Biochemist: The target is a DUF2345 domain-containing protein from Pseudomonadota: AKGKIELQAQSDAMELTAQQGVKITSTAAGIEIAAQDGILLTSGGGYIRIKDGNIEIHAPGTIDVKGAKKTFSGPTSLSHSYNEMPKTDFADPYVVRKQSTGEPAAGMKVEVTRADGSVMQYVSDAAGKIPLQQSQIAEFVKIKVLGEA

The starting minibinder is: GERYYVSQPLSIEHALALFRQAATAAGRLDLYRRLERALRADPAALRIESREIDGDFELPWLEEGPLTADQREIARLMRERSRQLFGPPPPQ

Predicted complex (target, then binder):
Amino acid sequence: AKGKIELQAQSDAMELTAQQGVKITSTAAGIEIAAQDGILLTSGGGYIRIKDGNIEIHAPGTIDVKGAKKTFSGPTSLSHSYNEMPKTDFADPYVVRKQSTGEPAAGMKVEVTRADGSVMQYVSDAAGKIPLQQSQIAEFVKIKVLGEA
Amino acid sequence: GERYYVSQPLSIEHALALFRQAATAAGRLDLYRRLERALRADPAALRIESREIDGDFELPWLEEGPLTADQREIARLMRERSRQLFGPPPPQ
Repeated sequence: AKGKIELQAQSDAMELTAQQGVKITSTAAGIEIAAQDGILLTSGGGYIRIKDGNIEIHAPGTIDVKGAKKTFSGPTSLSHSYNEMPKTDFADPYVVRKQSTGEPAAGMKVEVTRADGSVMQYVSDAAGKIPLQQSQIAEFVKIKVLGEA
Repeated sequence: GERYYVSQPLSIEHALALFRQAATAAGRLDLYRRLERALRADPAALRIESREIDGDFELPWLEEGPLTADQREIARLMRERSRQLFGPPPPQ
């Protein structure tokens, strides 16, 4: 055919089975494979599974990774894409408190580390609050009380 | 001298967003879905507060009664996630 070919199984599964093999080739463009509930590639006990925001790479033998450069980064906004509508601000305040009484502590210097590795210092206000920027994504932070400012 | 900690009382939506992140990282969205259903059915049953003591993320504070098994598990996953993001490199 000279035009687009489209195959659809609109209400039930599509199965492709061959005794000898299956070959998929795009000579000038890419191949996209997408699934709502997961992708599994498996052979001889080894597998690559993409499901629920995770990638598993498992083999009973060797997993051989060769390349000029290998880069590992923290996760992106995957939890943001699963969260509610972006109109929600996550602005619950952080409050420095005295351990002995639970009461807010003003004038305390703190160090805040974010997941991207950035480090910022703040001083708690009269209500003990740390003036962190409000965010539309929920984030873990590391906070260390350094002492009185 | 006086010791200090940092607390963050969490709205239910904020807590659920953090729970989802920790559960996703651990491959436990099944747990997240059960927790979400339970909390939305009875949002007043649980007060959630995260704390930081000496730079360590503590479990969400739950002021009422003993924790359920699911609540204990998500608190564990939250602590693991914080350690993944901010802890020292693995010893291996």

Structural biologist: All structures and binding effects here are predictions and may be mistaken.

Biochemist: What would you anticipate from Q21E with M78F in the binder?

Structural biologist: A predicted decline, so the starting design remains the incumbent. In helix 1, Q21 hydrogen-bonds to the target's S79 and A138 backbone. Glutamate loses those bonds, perhaps because it cannot donate hydrogen, and lies against the target's F140. Position 78, in helix 3, touches F140 either way.

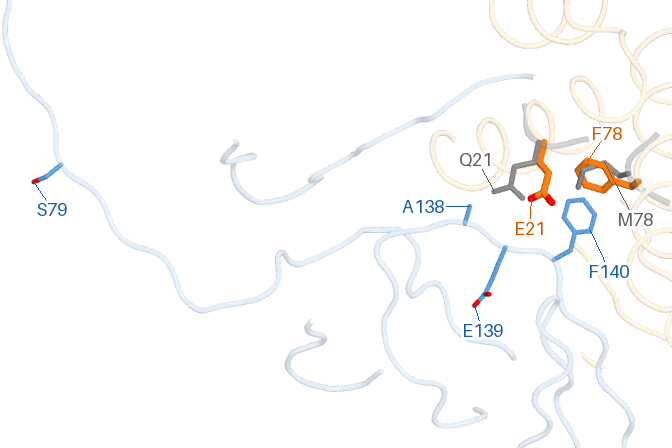
Q21E and M78F near target S79, A138 and F140, with old side chains gray, new ones orange and target residues blue. Throughout, dashed lines are the polar contacts of just the one model drawn; the description keeps to bonds found in a majority of the models.

Biochemist: Do E52H and R81Y weaken binding?

Structural biologist: No, they are predicted to strengthen it, and both carry forward. In strand 2, H52 adds the target's V141 to the existing I143 contact, while the binder's G55 gains a backbone bond to I143. In helix 3, tyrosine replaces arginine against F140. Both rings plausibly suit this hydrophobic surface better than charged groups.

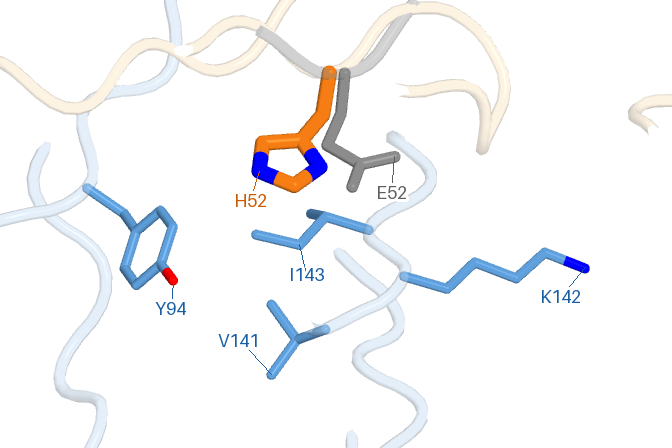
E52H beside target V141 and I143.

Biochemist: How do L85Y and F86G affect the thermodynamic favourability of binding?

Structural biologist: It falls sharply in the prediction, so the incumbent stays. F86, in helix 3, nestles among the target's T113, R114, A115 and F140 through K142. Glycine leaves that site empty, and Y85 trades leucine's F140 contact for A115. The lost packing probably matters.

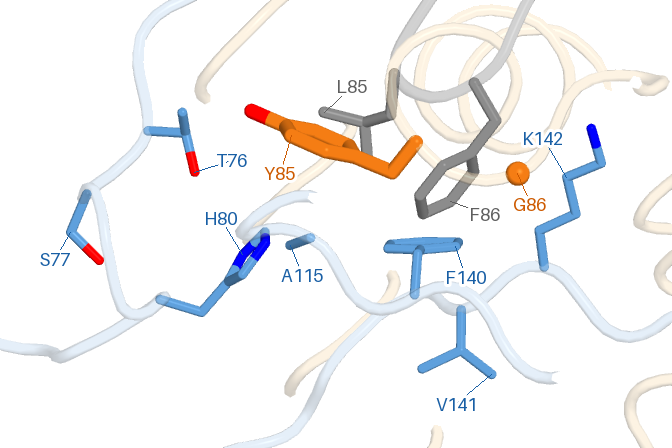
F86G and L85Y near target A115, F140, V141 and K142.

Biochemist: Would H52V with F86S be a gain or a loss?

Structural biologist: A large predicted loss, and neither is kept. Small, polar serine reaches only the target's K142, while valine holds I143 but loses V141. Both swaps shed packing, so either could contribute.

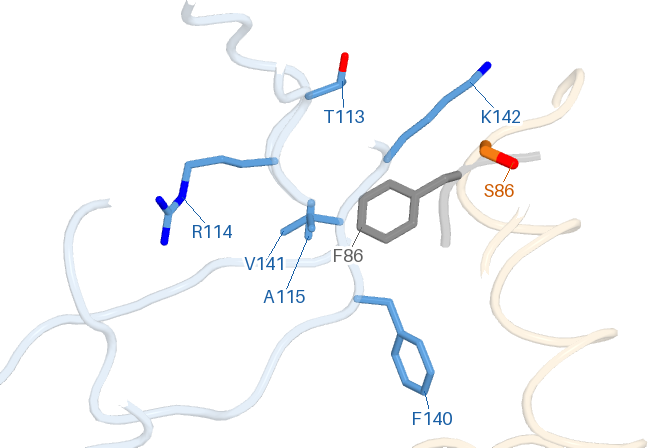
F86S amid target T113, R114, A115 and F140 through K142.

Biochemist: Is binding better after L18N and Y81I?

Structural biologist: No, it is predicted to be far worse, and both are dropped. L18, in helix 1, rests on the target's A138, E139 and F140, which polar asparagine only grazes. I81 loses steady contact with the target, so F140 appears less covered by both helices.

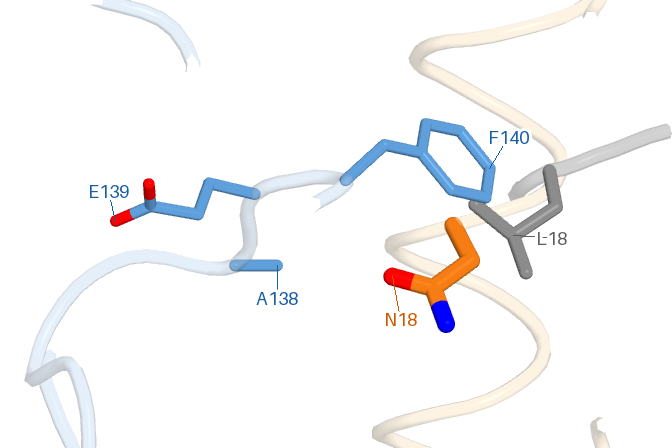
L18N facing target A138, E139 and F140.

Biochemist: What do you expect from Q8A with D54N?

Structural biologist: Essentially no predicted change, so the incumbent stands. In strand 1, alanine gives up glutamine's hydrogen bond to the target's D92 backbone, but still touches D92 and Y94 and adds P93. The binder's S7 also loses its bond to R97. Loop position 54 merely brushes the target's K144 in either form.

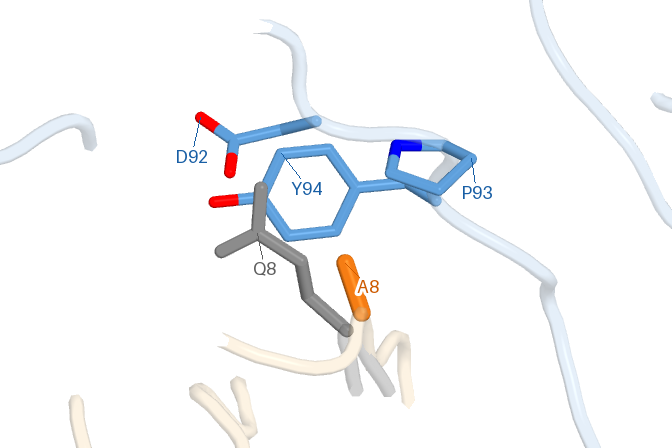
Q8A alongside target D92, P93 and Y94.

Biochemist: Does the pair P9R and E63S weaken binding?

Structural biologist: No, modelled binding strengthens, making this the new incumbent. Proline in strand 1 hardly reaches the target's D92 and P93, whereas arginine settles against D92. Opposite charges may help, though no salt bridge appears. Loop position 63 has no lasting contact before or after, but this trial cannot exclude its contribution.

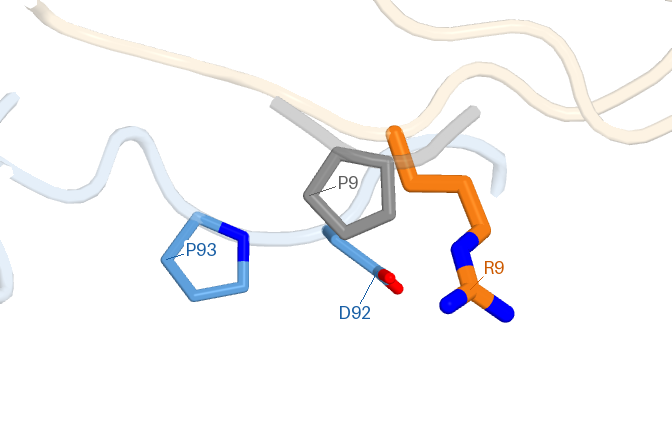
P9R next to target D92 and P93.

Biochemist: What happens to the favourability of binding with S7A and L46H?

Structural biologist: It is computed to stay about level, and neither is adopted. Alanine preserves strand 1's backbone pairing with the target's V95 but lacks the hydroxyl that bonds to R97, suggesting that bond is dispensable. Loop position 46 makes no steady contact with either side chain.

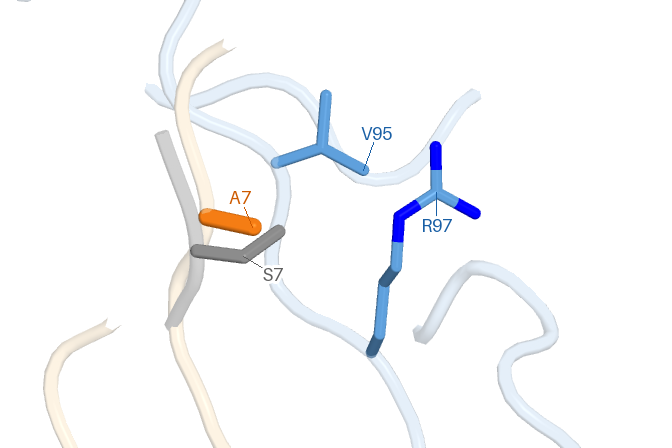
S7A opposite target V95 and R97.

Biochemist: Are R3Y and Q8S a gain or a loss?

Structural biologist: A loss, by prediction, so the incumbent holds. Y3, in the opening loop, keeps arginine's backbone bond and packing with the target's Q99. S8 likewise keeps the D92 bond and Y94 contact. The binder's V6 loses touch with I130, but the contacts don't clearly explain the decline.

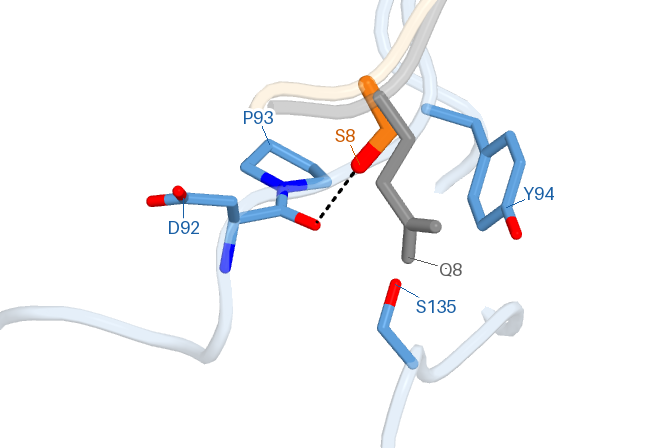
Q8S near target D92 and Y94, with the old binder overlaid on the new pose.

Biochemist: Is binding better with L18K and P90M, or not?

Structural biologist: Not better, but about equal in the model, so neither stays. Lysine loses the target's A138, yet its long hydrocarbon stem can still lie on F140, and it hydrogen-bonds to the E139 backbone. The binder's S11 and H14 gain bonds to D92 as R9 leaves it, perhaps an even trade. Loop position 90 stays uninvolved.

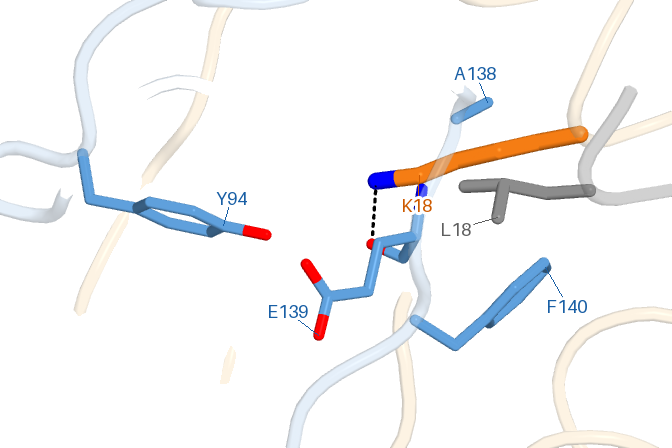
L18K beside target A138, E139 and F140.

Biochemist: What would you anticipate from L18I and Q84D?

Structural biologist: A predicted decline, and both are discarded. Isoleucine retains the target's F140 but loses A138 and E139, without lysine's added bond. Its branching near the backbone may fit poorly. Position 84 has no steady contact either way, although aspartate could unsettle helix 3.

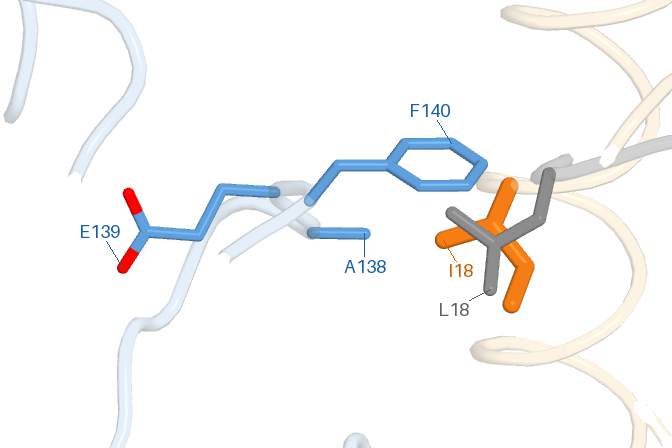
L18I near target A138, E139 and F140.

Biochemist: Do S7L and L85F weaken binding?

Structural biologist: Yes, greatly, in the prediction, so the incumbent remains. L7 keeps the backbone pairing with the target's V95 and loses the R97 bond, just as the tolerated alanine does. F85 leaves F140 for S77 and A115, echoing the earlier tyrosine. I suspect that shift, though leucine's bulk at position 7 could also hurt.

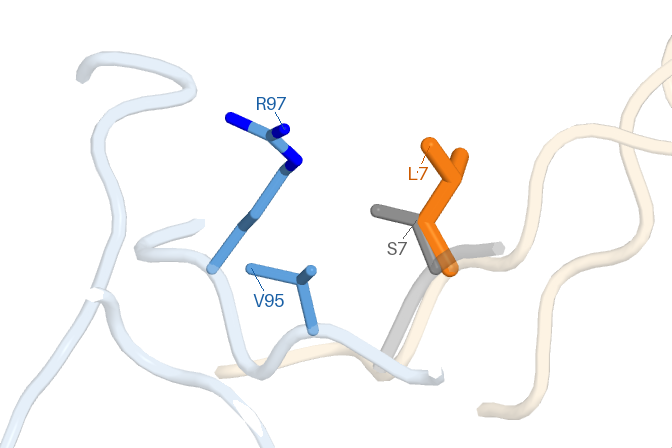
S7L across from target V95 and R97.

Biochemist: How does the favourability of binding respond to S7G and E13I?

Structural biologist: It is predicted to be essentially unaffected, and the incumbent is kept. Even glycine maintains the pairing with the target's V95, again suggesting the backbone matters more than the R97 bond. In helix 1, I13 picks up a contact with the target's D89 that glutamate lacks, with no evident net benefit.

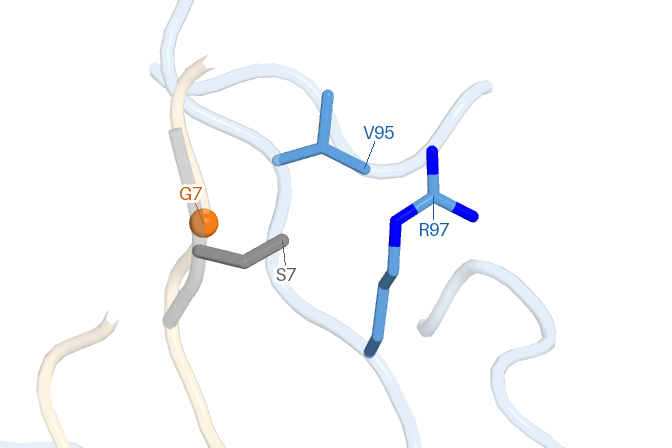
S7G by target V95 and R97.

Biochemist: Would Y4L with H52I be a gain or a loss?

Structural biologist: A predicted loss, so neither carries forward. In strand 1, Y4 spans the target's V96, K98, A105, M108 and V145, and the shorter leucine misses A105. I52, like valine, loses V141, and the binder's G55 no longer pairs with I143. The rings may simply cover more surface.

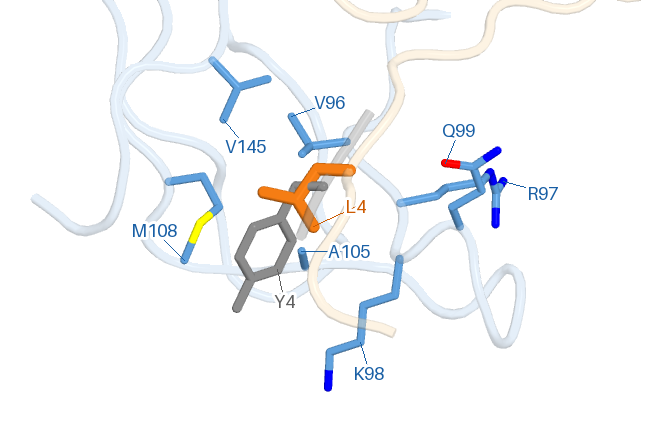
Y4L among target V96, K98, A105, M108 and V145.

Biochemist: Is binding better after Q8I and F86Y?

Structural biologist: No, modelled binding is much worse, and both are set aside. Y86 keeps phenylalanine's neighbours and adds hydrogen bonds to the target's A115 and F140 backbone. I8 touches D92, P93 and Y94 without the D92 bond, much like the tolerated alanine, while the binder's V6 and R9 lose contacts. Burying a hydroxyl may be costly, or isoleucine may displace the strand, but the contacts don't settle it.

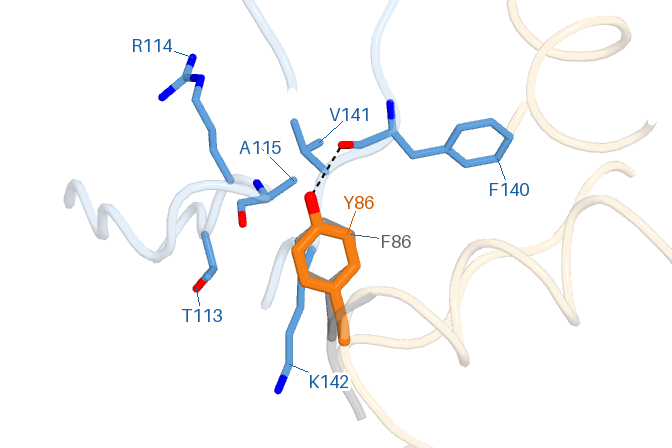
F86Y surrounded by target T113, R114, A115 and F140 through K142.

Biochemist: Which design is best overall?

Structural biologist: The incumbent with P9R, E52H, E63S and R81Y, predicted to bind far better than the start, with a confidently modelled interface: GERYYVSQRLSIEHALALFRQAATAAGRLDLYRRLERALRADPAALRIESRHIDGDFELPWLSEGPLTADQREIARLMREYSRQLFGPPPPQ

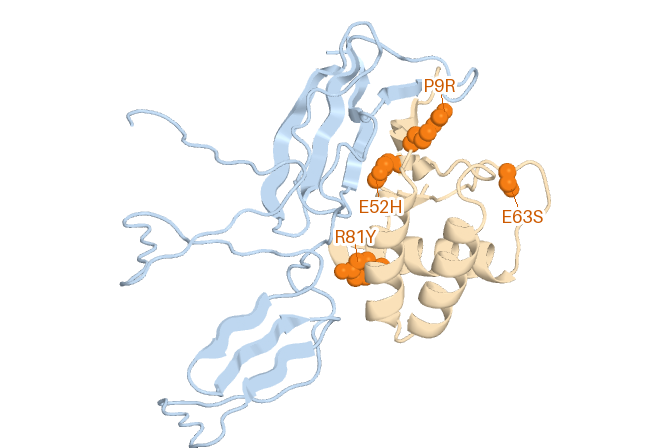
The final complex, with the target pale blue, the binder pale orange and side chains that differ from the start as orange spheres.

Biochemist: What does this target want from a binder?

Structural biologist: The predictions favor a strand pairing with the target's V95, R97 and Q99, with an aromatic at binder position 4, hydrophobic V6, a small residue at 7 and arginine at 9, near the target's D92. They favor surrounding the target's F140 with the binder's L18, M78, Y81 and L85, with F86 filling the neighbouring site. Lysine also seems acceptable at 18. The binder's H52 covers the target's V141 and I143, and Q21 offers a donor to the A138 backbone.

Swaps come in pairs, so individual blame is uncertain. Still, the predictions argue against replacing F86, putting aromatics at 85, using asparagine or isoleucine at 18, placing glutamate at 21, or exchanging the rings at 4, 52 and 81 for branched aliphatic side chains.